The target was a dihydroneopterin aldolase/epimerase domain-containing protein from Puia.

Target sequence: MVTVQLHNLLFSGRHGVFKEELATGNTFEVSLDVSYDESGRPFSGLDSIVNYVILFDIIKERMHQPSPLLEKIAEEIILKIRDQYPFVLEVVLSIYKLQAPIGNFQGKAGMTLRKKFTK

Starting minibinder sequence: PPEVRRSDIKVTERDGVWTLEVADGSIRAKATVDGNELVIDIDVEEDADEDLVERFYEALLEFGEEIAAAQ

Here is the predicted structure of the unmutated complex.
Amino acid sequence: MVTVQLHNLLFSGRHGVFKEELATGNTFEVSLDVSYDESGRPFSGLDSIVNYVILFDIIKERMHQPSPLLEKIAEEIILKIRDQYPFVLEVVLSIYKLQAPIGNFQGKAGMTLRKKFTK
Amino acid sequence: PPEVRRSDIKVTERDGVWTLEVADGSIRAKATVDGNELVIDIDVEEDADEDLVERFYEALLEFGEEIAAAQ
């Protein structure tokens, strides 16, 4: 089992439903783990492994599109990764708002979405 | 009273940890507030029904607002 990791990526964006977020935007921290079974894979060059530059581009492209639901952002990134690499067995993606405007809550709030794919 | 929970989402709480899960086990979430962080961990199986997943995400948004409002 090989896991490719991109952790603590920072993006600016206008995701969420709160008026303050839509007006000024927020900083989001994204972390990603992509796992696949390397056994039995013929070595055929870069196309047979997961390229973290491609993973970063998938995340970056999606994070530029505003959405009211972080869970939906995470789901779409994960499915795009699986579409790019159909042999992936598990993707774990976290998105955190670093300045969450929730009532009296002063801190970060986020979610982690884990999807397993049974070949 | 929830007129019906066609939602199939069961919510339980123990010691400040909230668990939300669907009856068939295809989606589960665990929500906690730890100091200054609201953390929601979501596990979704590949065979989860797409409409059920979407309704589950909407329920999580509403639920997270309720937890945060209670702090």

All structures were modeled, and every effect on binding is a prediction drawn from them rather than a measurement.

## Trial 1

In predicted binding, mutating binder lysine 30 to arginine and glutamate 50 to proline was neither a gain nor a loss relative to the starting design. That design could not be placed reliably on the target, and neither Arg30, in the third strand, nor Pro50, in the helix, made a consistent contact. The starting design remained the running best.

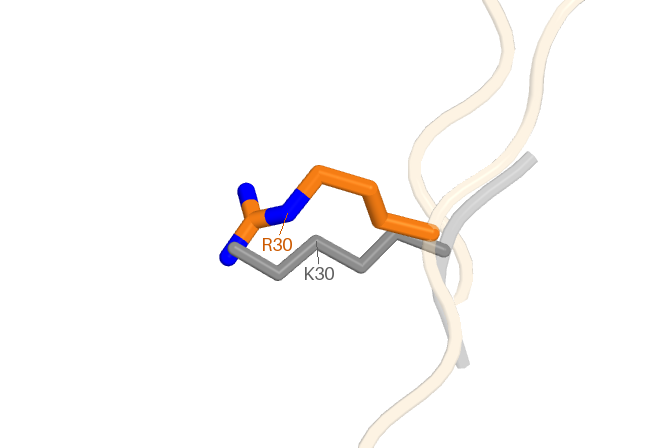
Lysine 30 to arginine, with no target residue near enough to draw; close-ups show old side chains in gray, new ones in orange and target residues in blue. These views use one predicted model apiece and draw its polar contacts as dashes; only those that persist from model to model count as bonds in the text.

## Trial 2

The sequence containing proline 1 to arginine and arginine 55 to alanine was predicted to bind about as tightly as the running best. These mutations moved a positive charge from the helix to the N-terminus, but the binder's position stayed uncertain. Neither was kept.

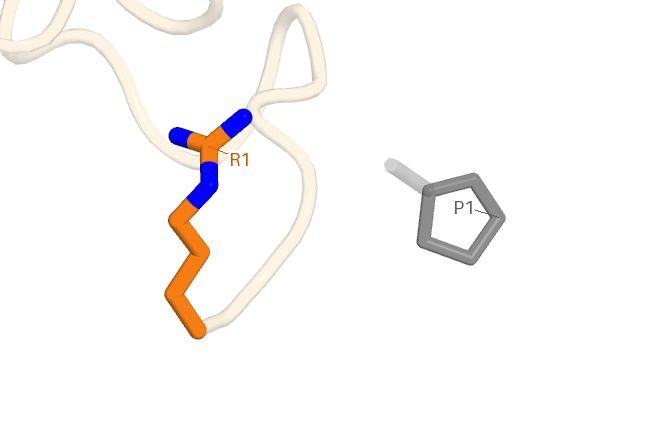
Proline 1 to arginine, with the old binder overlaid on the new pose and no target residue within range.

## Trial 3

Mutating leucine 38 to glutamate and glutamate 65 to asparagine left the binder's modeled hold looser. The fourth strand gained a charge in place of a hydrophobic side chain, and the helix lost one. With no dependable pose, contacts could not explain the decline, and both mutations were dropped.

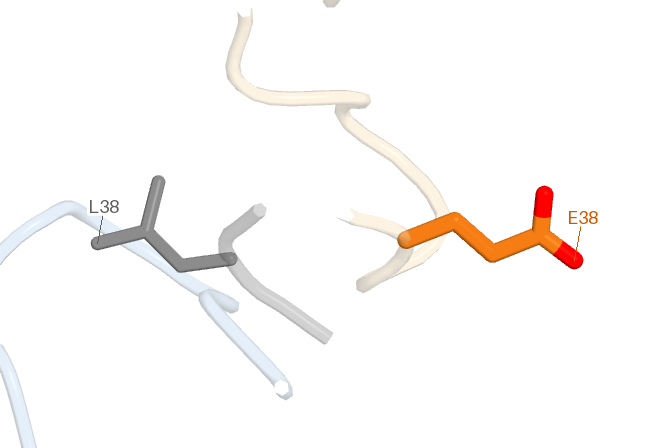
Leucine 38 to glutamate, with the old binder overlaid on the new pose and no target residue nearby.

## Trial 4

Changing glutamate 45 to glutamine and glutamate 46 to alanine was a step backward in predicted binding. Two negative charges were removed from the loop after the fourth strand, but the pose was too uncertain to tie the loss to any contact. The pair was discarded.

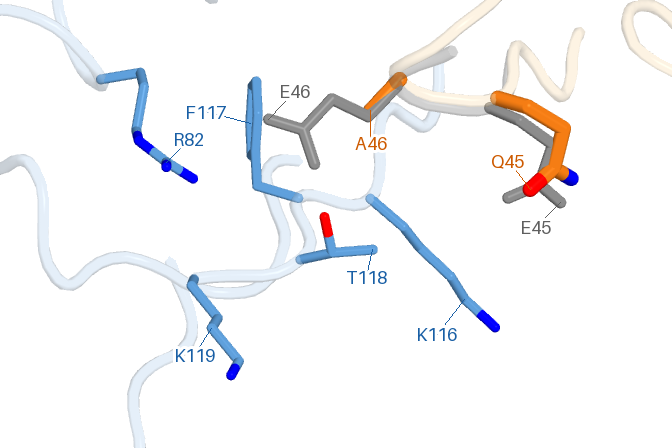
Glutamate 45 to glutamine and glutamate 46 to alanine, with target Arg82, Lys116, Phe117, Thr118 and Lys119.

## Trial 5

The sequence containing isoleucine 42 to valine and glutamate 46 to aspartate bound more loosely in the prediction. Both mutations shortened a side chain while preserving its chemistry, one in the fourth strand and one in the following loop. No trustworthy interface emerged to explain the result, and neither was retained.

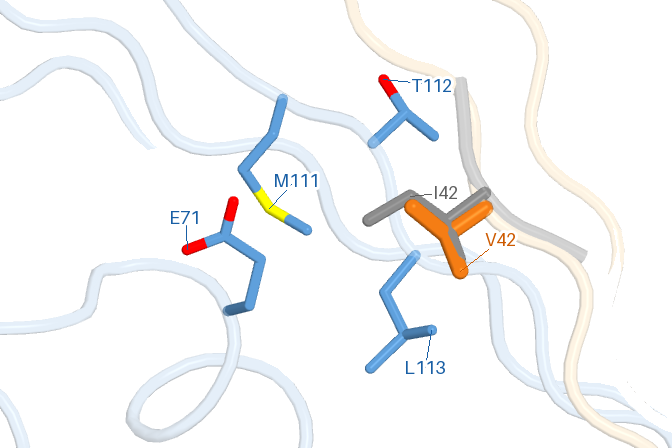
Isoleucine 42 to valine, with target Glu71, Met111, Thr112 and Leu113.

## Trial 6

Mutating glutamate 37 to glutamine and glutamate 45 to phenylalanine loosened the computed hold. Each end of the fourth strand lost an acidic group, but the docking remained unresolved, as did the cause. The running best was unchanged.

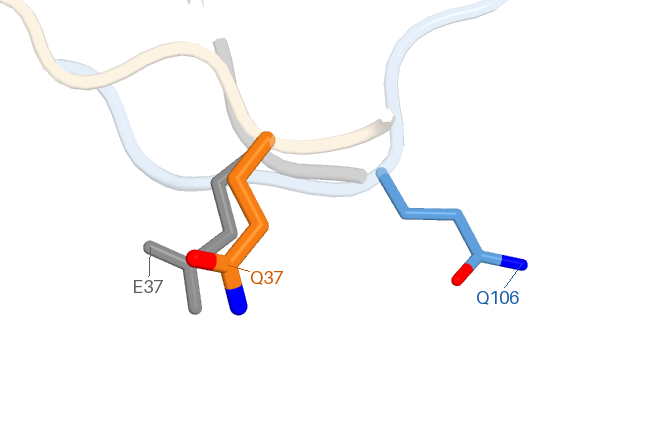
Glutamate 37 to glutamine, with target Gln106 and the old binder overlaid on the new pose.

## Trial 7

Changing aspartate 43 to glutamine and leucine 61 to methionine brought neither gain nor loss in predicted binding. A neutral residue in the fourth strand and a more flexible one in the helix did not settle the binder on the target. Neither was carried forward.

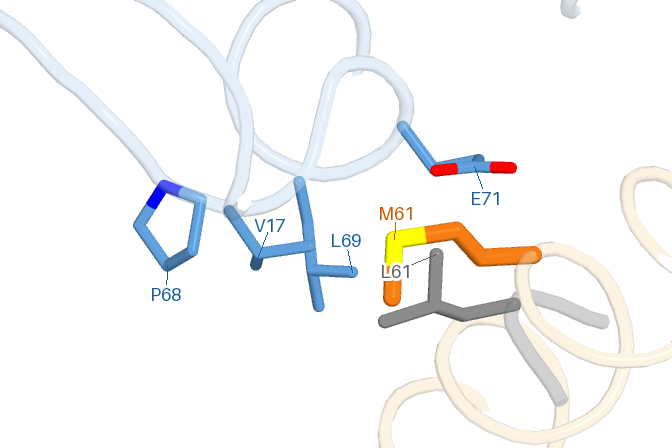
Leucine 61 to methionine, with target Val17, Pro68, Leu69 and Glu71.

## Trial 8

The sequence containing leucine 38 to tyrosine and glutamate 45 to aspartate was predicted to bind far more tightly and became the running best. The binder now had a defined pose, with its fourth strand paired against a target strand. Tyr38 formed backbone hydrogen bonds with target Lys108 and Gly110, and its ring lay against target Phe18 and Phe105, a patch chemically suited to an aromatic group. Asp45 only grazed target Lys115 and Lys116, although its charge complemented theirs. The gain could not be assigned to either mutation alone.

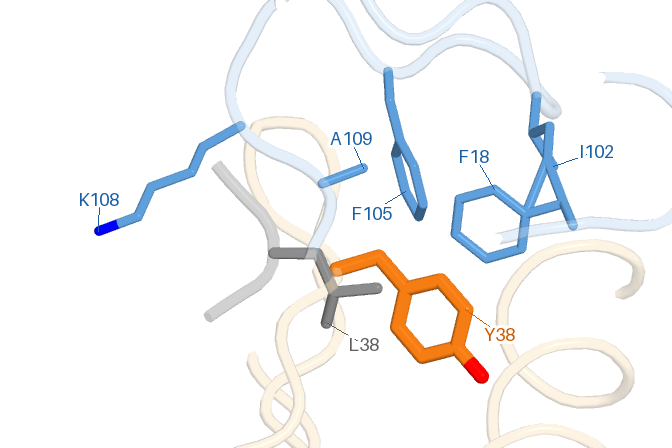
Leucine 38 to tyrosine, with target Phe18, Ile102, Phe105, Lys108 and Ala109.

## Trial 9

Mutating tyrosine 38 to leucine and glutamate 58 to leucine left the modeled hold much looser. Leu38 preserved the backbone bonds but exchanged the two target phenylalanines for Ala109. In the helix, Leu58 touched target Leu69 just as Glu58 had. Binder Val44 and Glu46 lost their backbone bonds to target Lys116, suggesting that the far end of the strand pairing had frayed. The mutations were rejected.

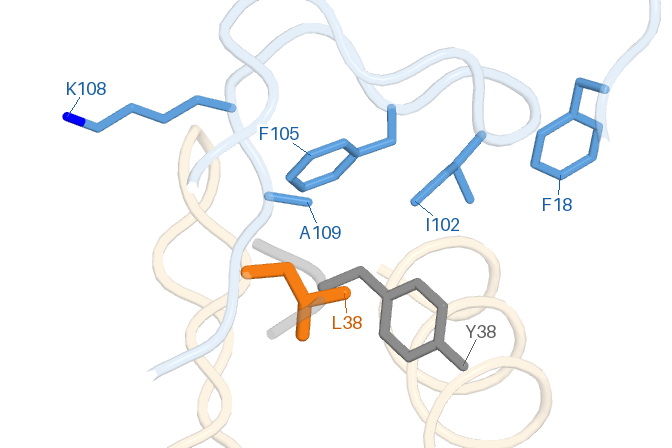
Tyrosine 38 to leucine, with target Phe18, Ile102, Phe105, Lys108 and Ala109.

## Trial 10

Changing valine 17 to threonine and tyrosine 38 to leucine was a large step backward in predicted binding. Position 17, in the binder's second strand, had no lasting contact in either form. Leu38 again traded target Phe18 and Phe105 for Ala109, and the backbone bonds to target Lys116 again disappeared. New contacts, including binder Ile40 with target Met111, evidently did not compensate, and the trial 8 design stood.

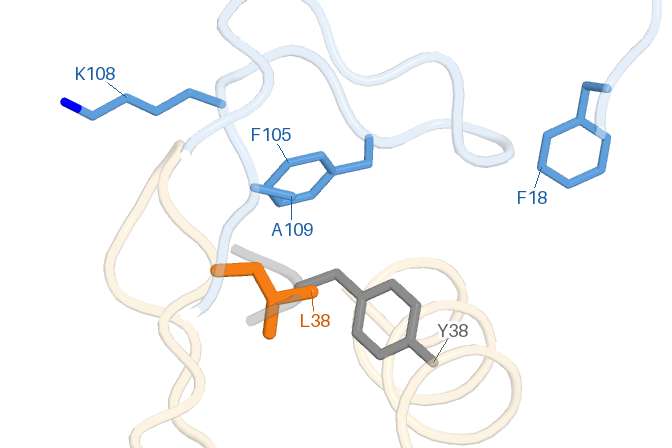
Tyrosine 38 to leucine, with target Phe18, Phe105, Lys108 and Ala109.

## Trial 11

The sequence containing valine 53 to alanine and glutamate 54 to aspartate was expected to bind far more loosely. Both positions lay in the helix. Val53 had rested against target Glu71, whereas Ala53 had no regular partner. Asp54 kept the salt bridge to target Lys72 but lost contact with Leu69 and sat near the acidic Glu71 and Glu75. Binder Val44 also lost its packing against target Leu113 and Lys115. Poorer packing and charge repulsion probably contributed, and neither mutation was kept.

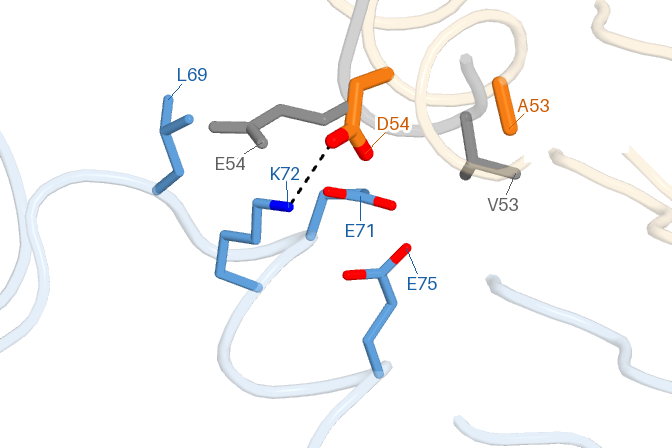
Valine 53 to alanine and glutamate 54 to aspartate, with target Leu69, Glu71, Lys72 and Glu75.

## Trial 12

Mutating tyrosine 57 to arginine and glutamate 65 to threonine greatly loosened the predicted hold. From the helix, Tyr57 had covered target Leu69, Glu71 and Met111, while Glu65 had touched target Phe18. The variant no longer docked reliably and was discarded. Arginine may have been a poor substitute for a ring on this partly hydrophobic surface, though its effect was not isolated.

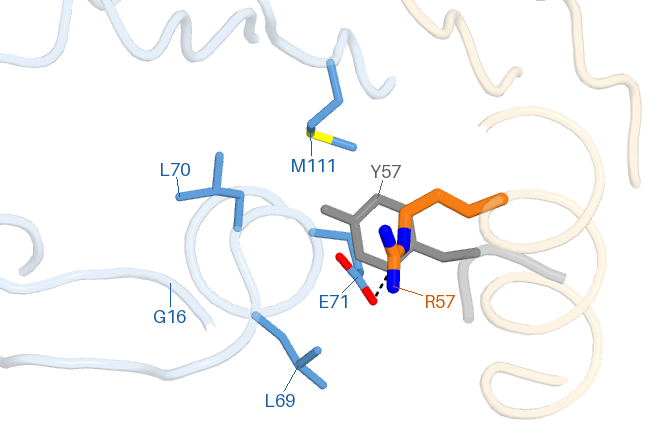
Tyrosine 57 to arginine, with target Gly16, Leu69, Leu70, Glu71 and Met111.

## Trial 13

Changing isoleucine 40 to valine and glutamate 65 to phenylalanine was a major setback for computed binding. Val40 retained the fourth strand's backbone bonds to target Gly110 and Thr112. Phe65 gave up the contact with target Phe18 and only brushed target Val17, so its ring found little to cover. The backbone bonds to target Lys116 were lost as well, which may have contributed. Both mutations were dropped.

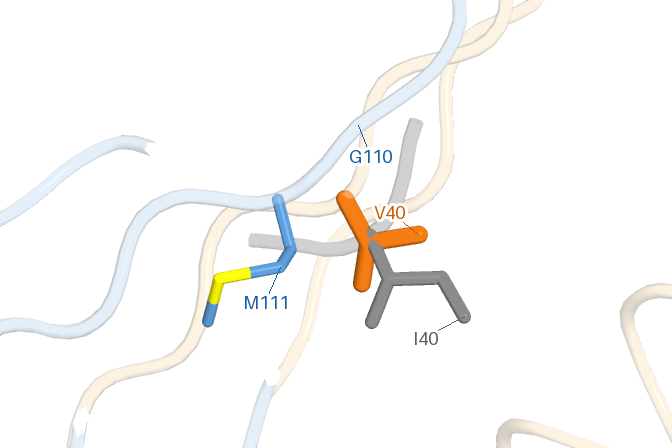
Isoleucine 40 to valine, with target Gly110 and Met111.

## Trial 14

The sequence containing tyrosine 38 to leucine and valine 39 to serine was predicted to bind far more tightly and became the running best. Leu38 again exchanged the target phenylalanines for Ala109, but this time the backbone bonds to target Lys116 survived. Val39 had simply leaned on target Tyr96, whereas Ser39 kept that contact and added a hydrogen bond. Binder Glu37 also gained a hydrogen bond to Tyr96, and binder Ile40 met target Met111.

Because Leu38 had fared badly with other partners in trials 9 and 10, Ser39 was the likelier source of the gain, although it was not tested alone. Its small hydroxyl side chain plausibly suited the polar tip of Tyr96 and left room for Glu37.

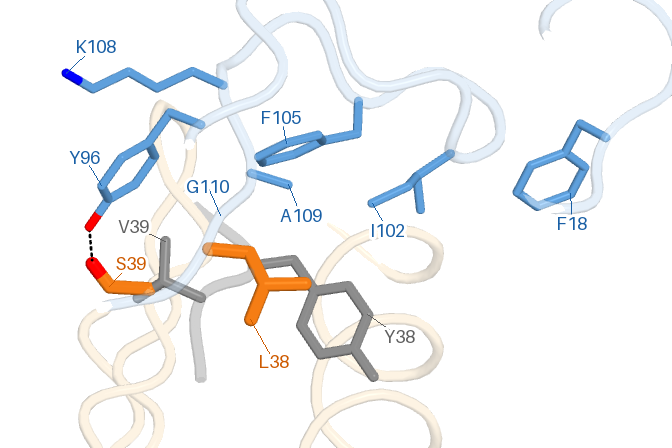
Tyrosine 38 to leucine and valine 39 to serine, with target Phe18, Tyr96, Ile102, Phe105, Lys108, Ala109 and Gly110.

## Trial 15

Mutating serine 7 to proline and isoleucine 67 to valine left the modeled hold much looser. Neither the loop position nor the helix position engaged the target consistently, before or after. Yet binder Val44 lost its contact with target Leu113, and both Val44 and Glu46 lost their backbone bonds to target Lys116. Any effect was presumably indirect, perhaps through the binder's fold. The mutations were not retained.

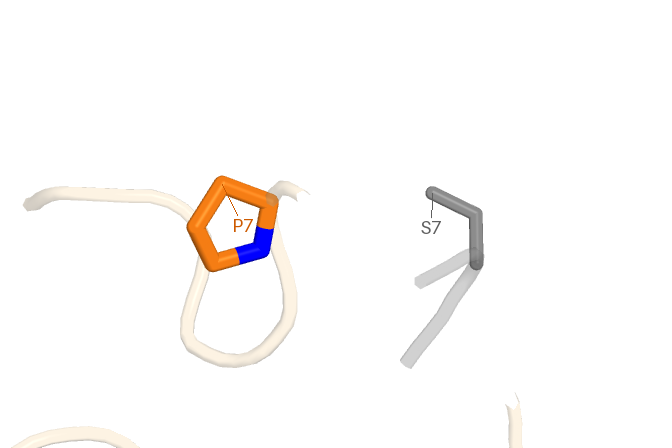
Serine 7 to proline, with the old binder overlaid on the new pose and no target residue close enough to show.

## Trial 16

Changing glutamate 37 to lysine and leucine 38 to isoleucine was a large step backward in predicted binding. Lys37 still touched target Tyr96 and Lys108, but it lacked glutamate's hydrogen bond to Tyr96 and placed a positive charge beside Lys108, a likely penalty. Ile38 kept leucine's contacts and added target Phe105, while the backbone bonds to target Lys116 were lost again. Neither mutation was kept.

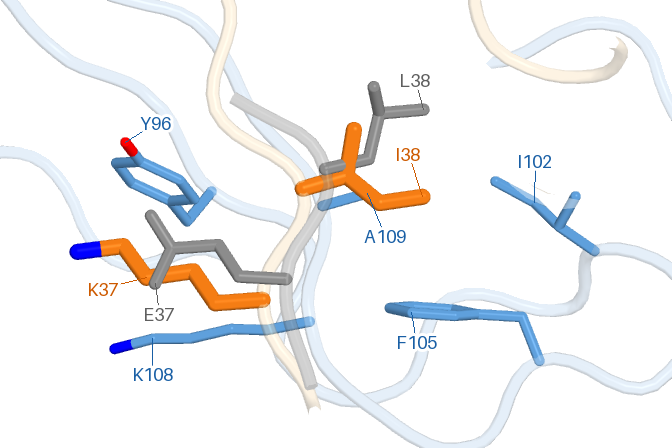
Glutamate 37 to lysine and leucine 38 to isoleucine, with target Tyr96, Ile102, Phe105, Lys108 and Ala109.

## What the predictions favored

The best design overall came from trial 14. It was predicted to bind far better than the start, with a confidently modeled interface, yet differed only by valine 39 to serine and glutamate 45 to aspartate.

Final sequence: PPEVRRSDIKVTERDGVWTLEVADGSIRAKATVDGNELSIDIDVDEDADEDLVERFYEALLEFGEEIAAAQ

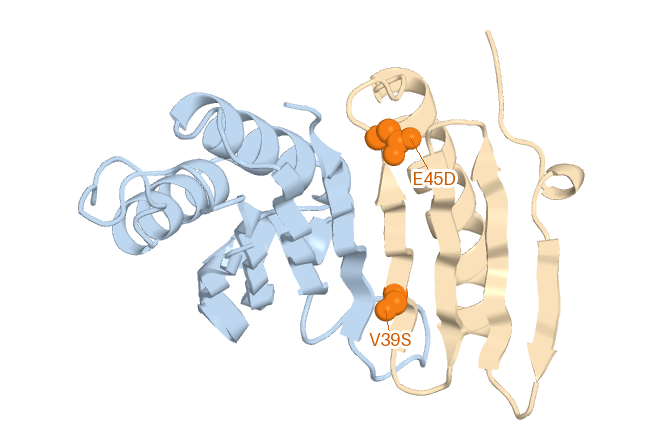
The final complex, with the target in pale blue, the binder in pale orange and side chains that differ from the start as orange spheres.

The predictions favored a binder strand paired along the whole of target Lys108 to Lys116, through backbone bonds from binder residues 36, 38, 40, 42, 44 and 46. Hydrophobic side chains suited one face, where binder Leu38, Ile40, Ile42 and Val44 met target Ala109, Met111 and Leu113. Position 38 accommodated tyrosine or leucine, depending on the accompanying mutations. Polar side chains suited the other face, with binder Glu37 and Ser39 hydrogen bonding to target Tyr96, and binder Asp43 forming a salt bridge to target Lys116. In the following loop, both improved designs carried Asp45, and the final design's Glu46 hydrogen bonded to target Thr118.

The helix supplied a second surface. The models favored an aromatic residue at binder position 57 against target Leu69, Glu71 and Met111, with the long side chains of binder Glu54 and Glu58 also reaching Leu69.

With mutations tested only in pairs, the warnings remained inferences. The predictions argued against a positive charge at binder position 37, shorter side chains at 53 and 54, and loss of the ring at 57. Most consistently, they disfavored opening the far end of the strand pairing: every variant that lost the backbone bonds to target Lys116 was predicted to bind far worse, even when it gained contacts elsewhere.